Substitutions in a nanobody designed against a CRM domain-containing protein

The target was a CRM domain-containing protein from Lachnospiraceae: MKSYIADSKMRARIRSAAQSIDPVLSIGKNALTPEFTHSVEEYMEKHEIMKINVLKNCDEDLRELGNTIAERSNTELVQIIGRKIVLYKPAKEEKNRAF

The starting nanobody, numbered sequentially rather than by an antibody scheme, was: QVQLVESGGGLVQAGGSLRLSCAASGRSISKDDVGWYRQAPGKQRELVAAIDNEGITYYGDFVKGRFTISRGNAKNTVYLQMNSLSVEDTAVYYCAAARVIGYTGGPLPEEDYLYWGQGTQVTVSS

Structure prediction before any mutation:
Amino acid sequence: MKSYIADSKMRARIRSAAQSIDPVLSIGKNALTPEFTHSVEEYMEKHEIMKINVLKNCDEDLRELGNTIAERSNTELVQIIGRKIVLYKPAKEEKNRAF
Amino acid sequence: QVQLVESGGGLVQAGGSLRLSCAASGRSISKDDVGWYRQAPGKQRELVAAIDNEGITYYGDFVKGRFTISRGNAKNTVYLQMNSLSVEDTAVYYCAAARVIGYTGGPLPEEDYLYWGQGTQVTVSS
């Protein structure tokens, strides 16, 4: 899949916007289920940025976890901040895109 | 995405009871981990009770069987029944929630709750 993010300026704008966004869900051990992927897809139908909190008991490498989530949900991993994963997916219609 | 509003606090005599309510709006919290926390002046905020998405409950050591956390019939409200109250229970009580996917291994740590209410004051007089 080609990147949704055209250049570094666009990525910076997305990262800046993500700073004020609260996580909408948390994941613990064994969270990578079809139900979880569906939850990400449903949320991203209405939002371009999603922030996910990763619980301390989740021992996985956050970069690898974020990449796996992004691949399965057809989103792009923008950033990892502490134990938070930031995903981006442009709105389906270009007129609705903030980035 | 979720707004939490606590109610049911107030002034009560020692030995009395109160029932706190945490009403959610914005989405259902029936599958969220939900916790009640309290903070007295000059003290750290501490866990009172929690209920996970499978209905397993957890209590702070100081509760000693006096309080019960439960979900409401509509599943968008969580309650804290507080019995045998003492002056030491005087505090602001907060409701907190987070949708958690996967296994947590116990009560959700305070820093992992994503939504917090404004709090309701409980004052126990002797």

All structures and outcomes described here are computational predictions, and none was tested experimentally.

The first step substituted R to L at position 99, in the binder's CDR3 loop. R99 had rested against target L25 and shared a backbone hydrogen bond with target S26. Compared with the starting design, the variant was predicted to bind worse. No reliable bound arrangement emerged, leaving the cause unclear, and the starting design remained the incumbent, or best so far.

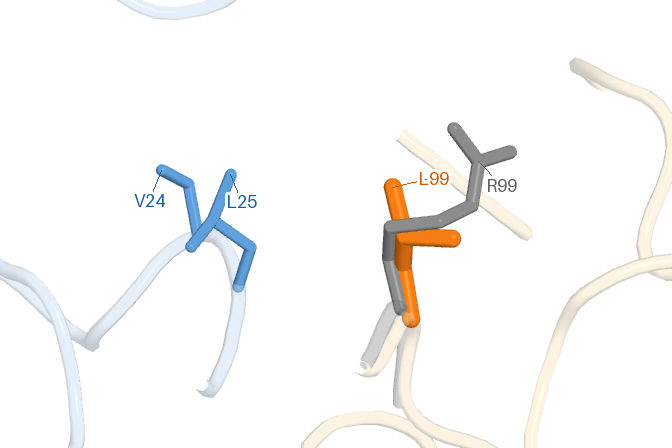
R to L at position 99 beside target V24 and L25, with the old side chain gray, the new one orange and target residues blue. Throughout, dashed lines are the polar contacts of just the one model drawn; the text goes by what most predictions agree on, which may be fewer bonds.

Next came D to F at position 112, where the aspartate had touched target L55. With this substitution, predicted binding weakened sharply. The nanobody could not be placed with confidence, so poor accommodation of the bulky ring is only a conjecture.

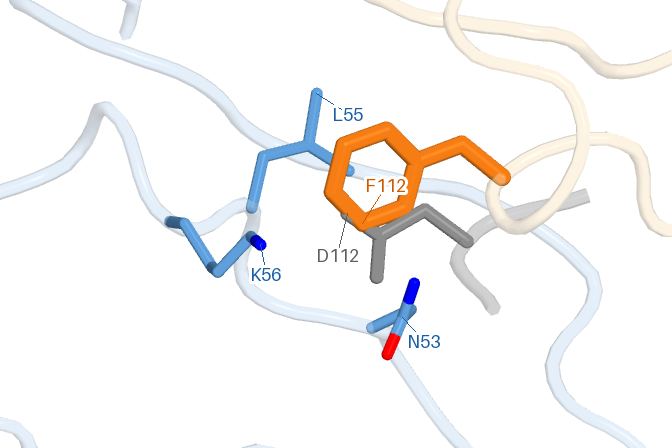
D to F at position 112, near target N53, L55 and K56.

The third step introduced I to F at position 101. The isoleucine had contacted target A31 and F36, while its backbone bonded to those of S26 and G28. The computed effect on target engagement was a large improvement, and the variant became the incumbent. F101 kept both bonds and lay against E35, F36 and S39 on a target helix, suggesting that a broad ring covered this surface better. Nearby, binder G102 took over backbone bonds to target K29 and N57 from binder Y103 and T104.

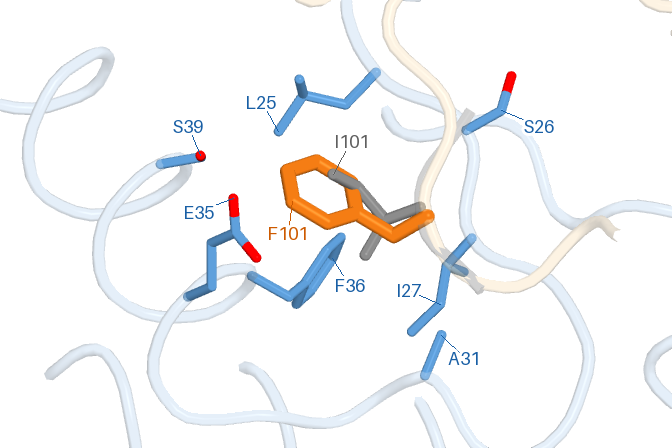
I to F at position 101, with target A31, E35, F36 and S39.

With F101 in place, R to F at position 99 was paired with D to L at position 112. The original side chains had touched target L25 and L55, respectively. Versus the incumbent, this variant was expected to be the weaker binder. Both contacts survived and F99 also reached target S39, but binder G102 lost its backbone bond to target K29. The extra packing may not have repaid that loss, and neither substitution could be blamed alone.

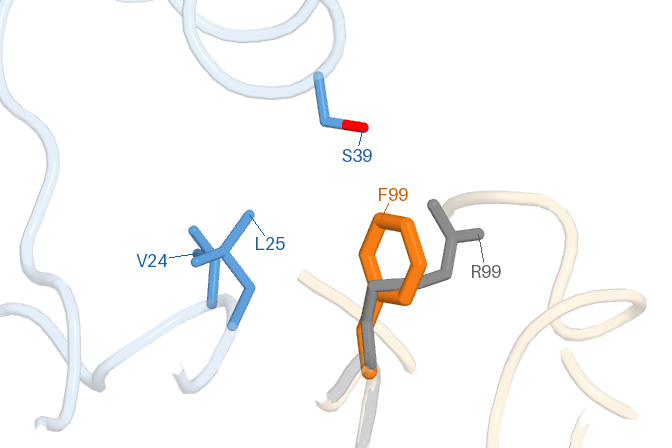
R to F at position 99, with target V24, L25 and S39.

The fifth step made F to L at position 101, replacing the ring that met target E35, F36 and S39. The resulting nanobody fell far short of the incumbent in modelled binding. Leucine preserved the backbone bonds but touched only F36 of those three, implying that hydrophobicity without the ring's breadth was insufficient.

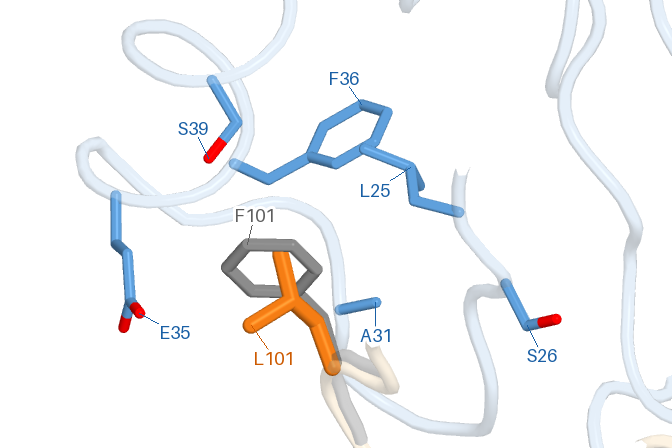
F to L at position 101, facing target E35, F36 and S39.

L to F at position 108 altered a residue with no consistent target contact in the incumbent. Put simply, the nanobody was predicted to stick about as tightly as before. F108 reached target L55, apparently to little benefit, and leucine was retained.

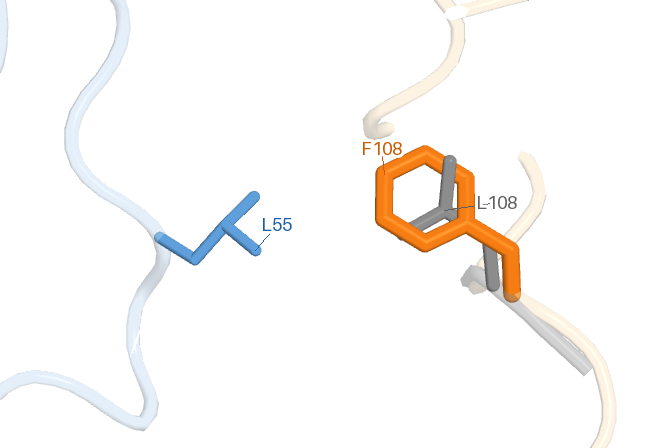
L to F at position 108, beside target L55.

The seventh step substituted F to S at position 101, where the ring lay on the target helix and the backbone bonded to target S26 and G28. Assessed against the incumbent, its predicted binding was far worse. No dependable complex was obtained, but serine was presumably too small and polar to replace the ring's packing.

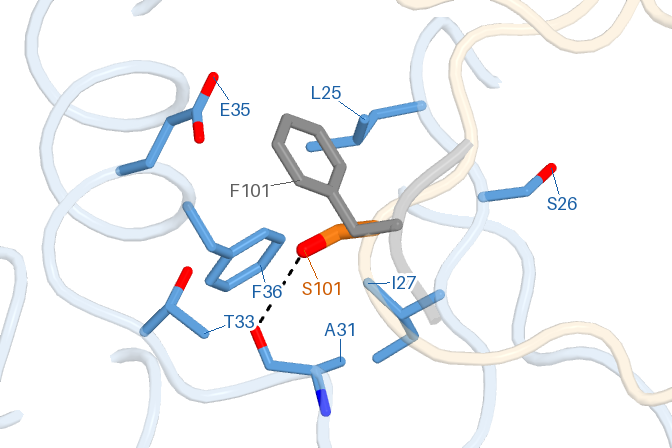
F to S at position 101, near target L25, E35 and F36.

Y to E at position 103 was then combined with L to F at position 114. Y103 had touched target L55, and L114 had lain along target P23, V24 and L25. With the pair, predicted binding improved, and both were carried forward. E103 contacted target K29, hydrogen-bonded to N30 and made backbone bonds to K29 and N57, while F114 added target N53 to the leucine's contacts. Binder G102 gave up its bonds, and T104 regained its bond to target N57. A better polar match to the target loop or wider aromatic packing could explain the gain, but the two were not separated.

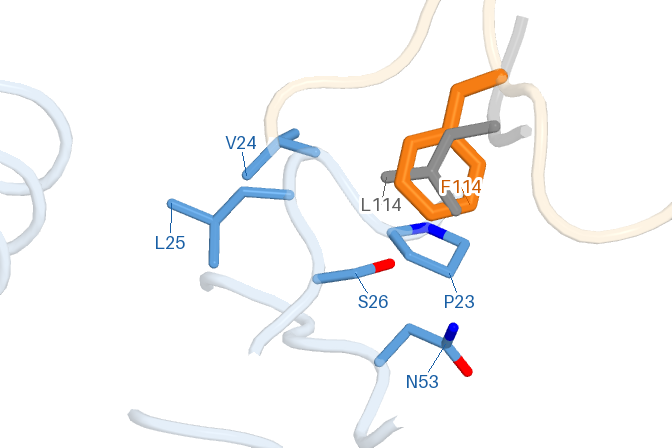
L to F at position 114, with target P23, V24, L25 and N53.

The ninth step made T to V at position 104, whose only contact had been that backbone bond to target N57. Relative to the new incumbent, the variant was predicted to be the weaker binder. Valine kept the bond and touched target L55, but binder E103 no longer packed against target K29. Since valine resembles threonine in size, the hydroxyl may have helped to position the binder loop.

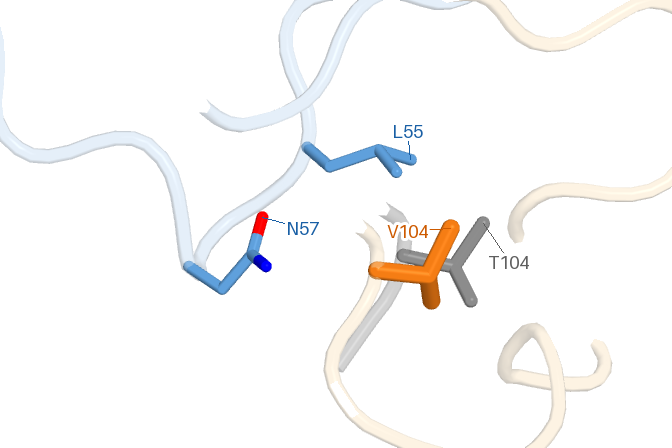
T to V at position 104, near target L55 and N57.

E to F at position 103 followed, together with F to D at position 114. E103 had engaged target K29, N30 and N57, and F114 had covered target P23 through L25 and N53. This nanobody underperformed the incumbent in computed binding. F103 retained the backbone bonds but lay against N30 without hydrogen-bonding to it, while D114 only grazed P23 through L25. Either the missing bond or the diminished packing could have been responsible.

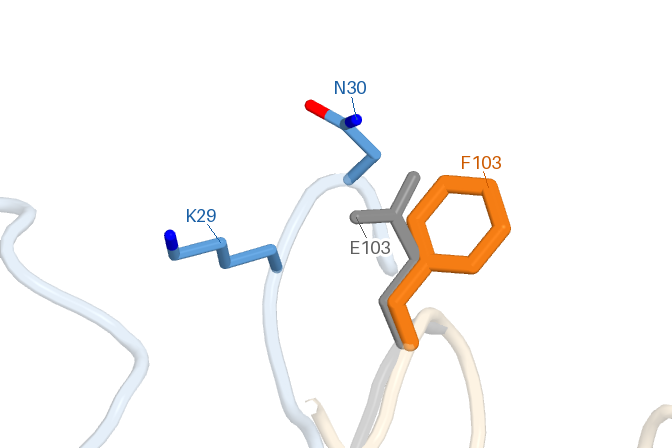
E to F at position 103, beside target K29 and N30.

The eleventh step introduced F to H at position 101, where phenylalanine now touched target L25 as well as E35, F36 and S39. In short, the modelled grip on the target was about the same, and F101 stayed. Histidine maintained the first three contacts and hydrogen-bonded to S39, suggesting that another flat ring could serve here, even a more polar one.

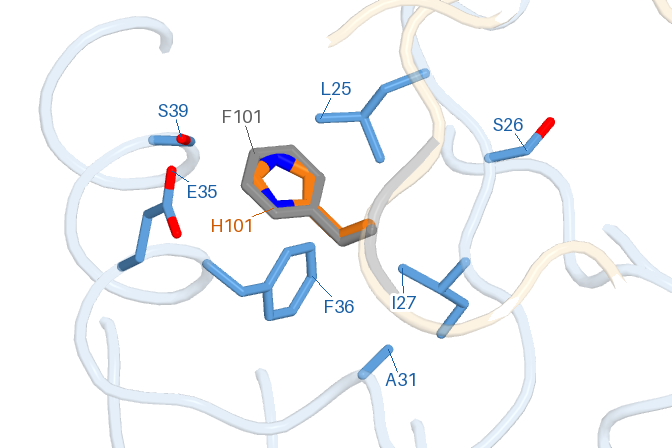
F to H at position 101, with target L25, E35, F36 and S39.

F to H at position 101 was next coupled with T to M at position 104, changing both the ring on the target helix and the threonine whose backbone bonded to target N57. Set against the incumbent, the variant was predicted to bind far worse. H101 again bonded to target S39, and M104 kept the N57 bond and reached target L55, but binder E103 lost its packing against target K29. Because histidine alone had been neutral, methionine was the likely cause.

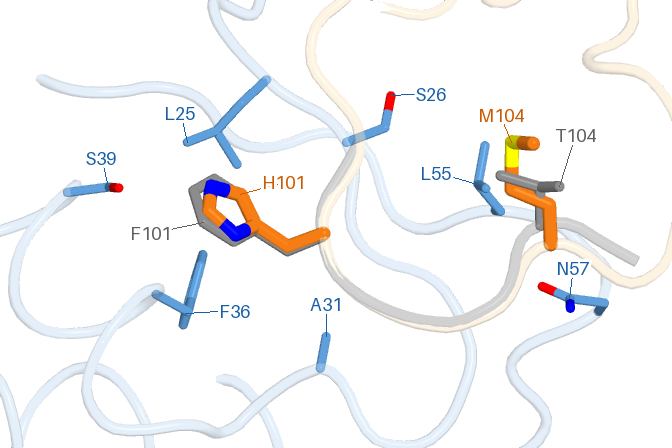
F to H at position 101 and T to M at position 104, with target F36, S39, L55 and N57.

The thirteenth step applied F to L at position 101 to the incumbent carrying E103 and F114, in which the ring contacted target L25, E35, F36 and S39. With leucine, modelled binding weakened greatly. Contacts with L25 and F36 persisted, as did the backbone bonds, but those with E35 and S39 vanished, again pointing to incomplete coverage of the helix.

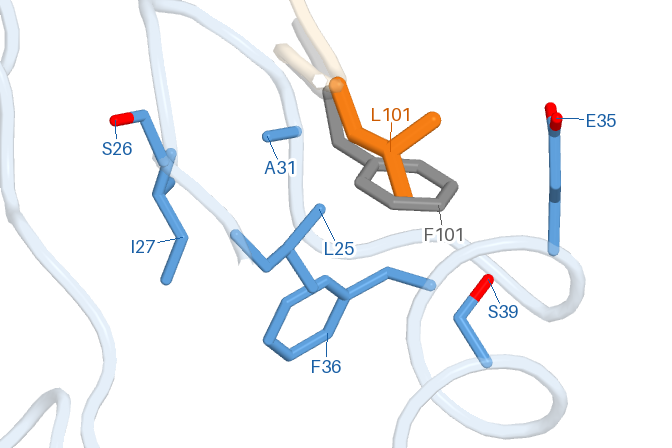
F to L at position 101, near target L25, E35, F36 and S39.

T to L at position 104 then replaced the threonine that bonded through its backbone to target N57. Predicted target engagement was much reduced relative to the incumbent. Leucine merely brushed target L55 and N57, the bond disappeared, and binder E103 ceased to pack against target K29. All three hydrophobic replacements at 104 shared this last loss, which suggests that they shifted the neighbouring stretch of CDR3.

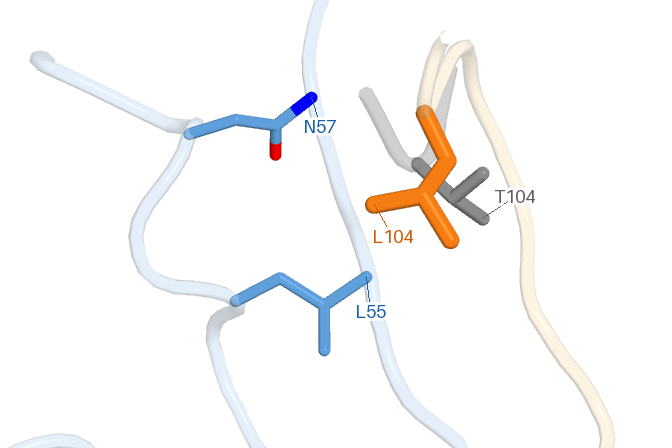
T to L at position 104, beside target L55 and N57.

The fifteenth step was F to M at position 101, exchanging the ring that spanned target L25, E35, F36 and S39. Beside the incumbent, this variant was expected to be the weaker binder. Methionine retained all of these except S39. Its reach to E35 may explain why it cost less than leucine, although a flexible chain seemed an imperfect stand-in for a ring.

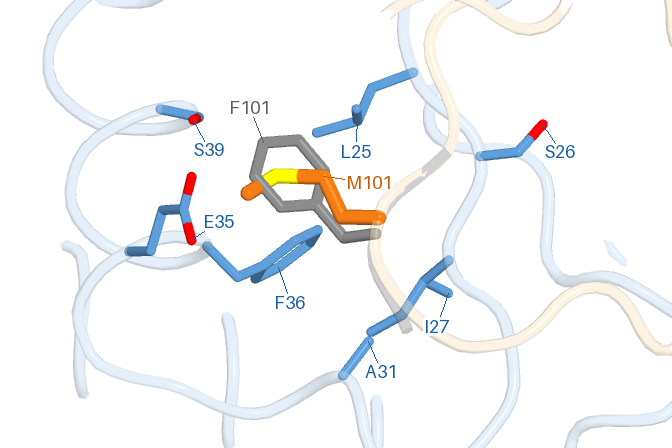
F to M at position 101, facing target L25, E35, F36 and S39.

A to Q at position 98 lengthened a side chain that had made no persistent contact with the target. The resulting nanobody outperformed the incumbent in predicted binding and replaced it. Q98 hydrogen-bonded to target S26, plausibly because glutamine offered the reach and polar group that alanine lacked. Elsewhere, binder E111 formed a salt bridge with target K56, binder D112 regained target L55, and binder F114 traded target V24 and L25 for K84.

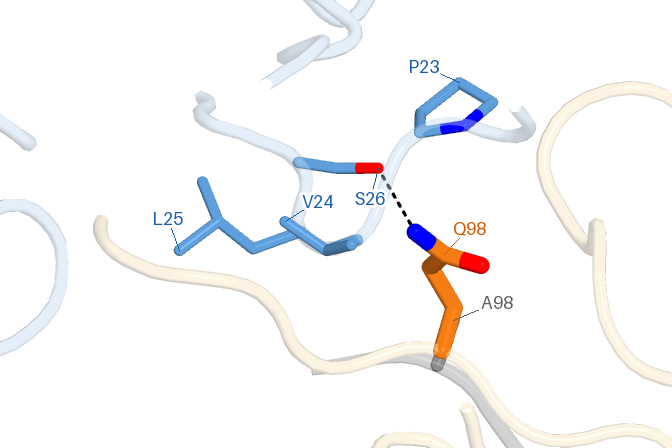
A to Q at position 98, with target P23, V24, L25 and S26.

The seventeenth step joined Q to P at position 98 with F to D at position 114. Q98 had bonded to target S26, and F114 had rested on target P23, N53 and K84. In plain terms, the nanobody was predicted to stick far less tightly. Its placement on the target was uncertain. Proline cannot supply glutamine's hydrogen bond and may have distorted the base of CDR3, while aspartate removed an aromatic surface.

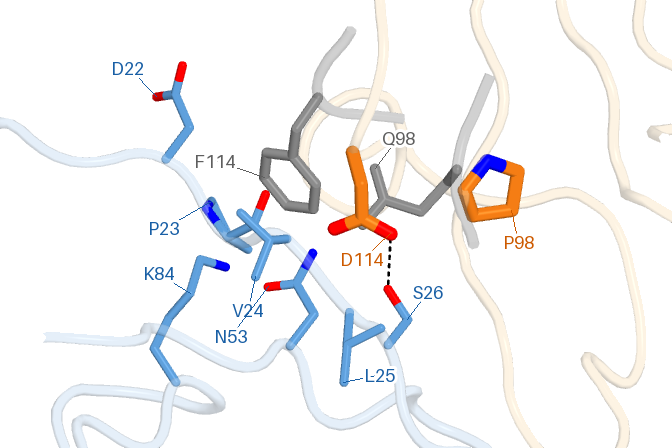
Q to P at position 98 and F to D at position 114, near target P23, S26, N53 and K84.

L to F at position 108 was revisited in the incumbent carrying Q98, where the leucine now touched target L55. In this comparison, computed binding was worse. F108 contacted target S26 as well as L55, but the salt bridge between binder E111 and target K56 was lost. That bridge had been absent when the same substitution was neutral, which may explain the difference.

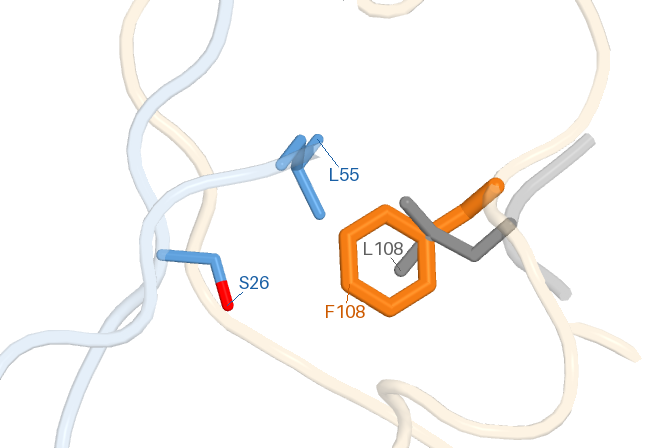
L to F at position 108, with target S26 and L55.

The nineteenth step combined Q to A at position 98 with F to D at position 114, replacing the glutamine bonded to target S26 and the ring against target P23, N53 and K84. With both substitutions, predicted binding weakened. A98 made no lasting contact, D114 only skimmed target P23 through S26, and the salt bridge to target K56 was lost. Undoing the favorable glutamine could itself explain a decline, so the aspartate's share remained unresolved.

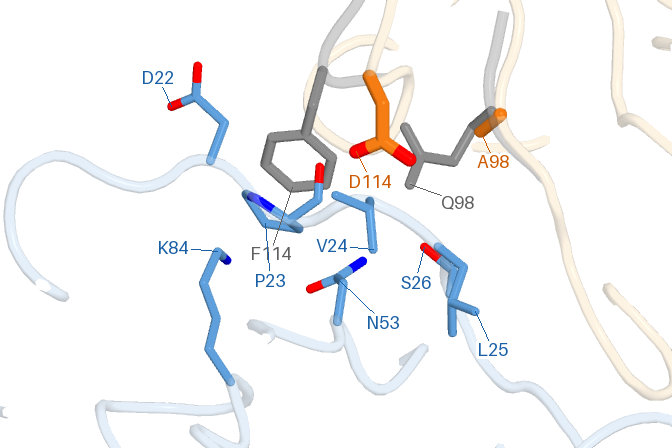
Q to A at position 98 and F to D at position 114, near target P23, S26, N53 and K84.

The best design overall carried Q98, F101, E103 and F114, had a confidently modelled interface, and was predicted to bind far better than the starting nanobody. Its sequence was: QVQLVESGGGLVQAGGSLRLSCAASGRSISKDDVGWYRQAPGKQRELVAAIDNEGITYYGDFVKGRFTISRGNAKNTVYLQMNSLSVEDTAVYYCAAQRVFGETGGPLPEEDYFYWGQGTQVTVSS

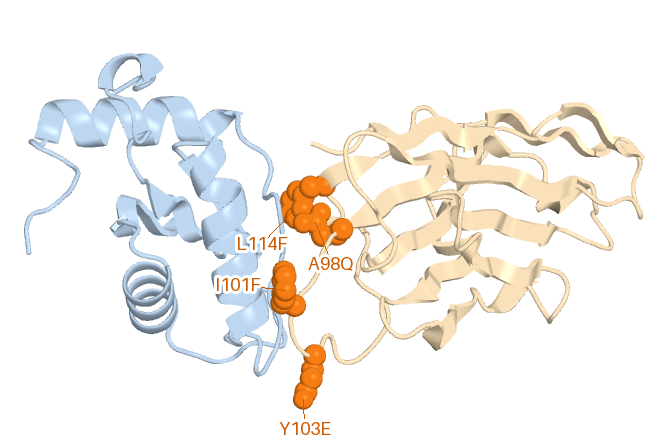
The whole final complex, with the target pale blue, the binder pale orange and side chains that differ from the start as orange spheres.

Taken together, the predictions favored a CDR3 whose backbone bonded to target S26, G28, K29 and N57 through binder positions 99, 101, 103 and 104. The clearest side-chain preference was for a flat ring at 101, phenylalanine or histidine, against the target helix around F36. Glutamine at 98 supplied a hydrogen bond to target S26, and small, polar threonine was the best residue tried at 104. Glutamate at 103 and phenylalanine at 114 were favored as a pair. Binder R99 against target L25, and binder L108 and D112 against target L55, were never improved upon, while binder E111 complemented the charge of target K56.

The predictions disfavored small or non-aromatic residues at 101, hydrophobic replacements at 104, leucine at 99 and phenylalanine at 112, and offered no support for a ring at 108. Proline at 98 and aspartate at 114 appeared only in losing pairs. Added hydrophobic contact was not in itself enough: this target appeared to want an aromatic ring on its helix, with the hydrogen bonds and salt bridge along its loops left intact.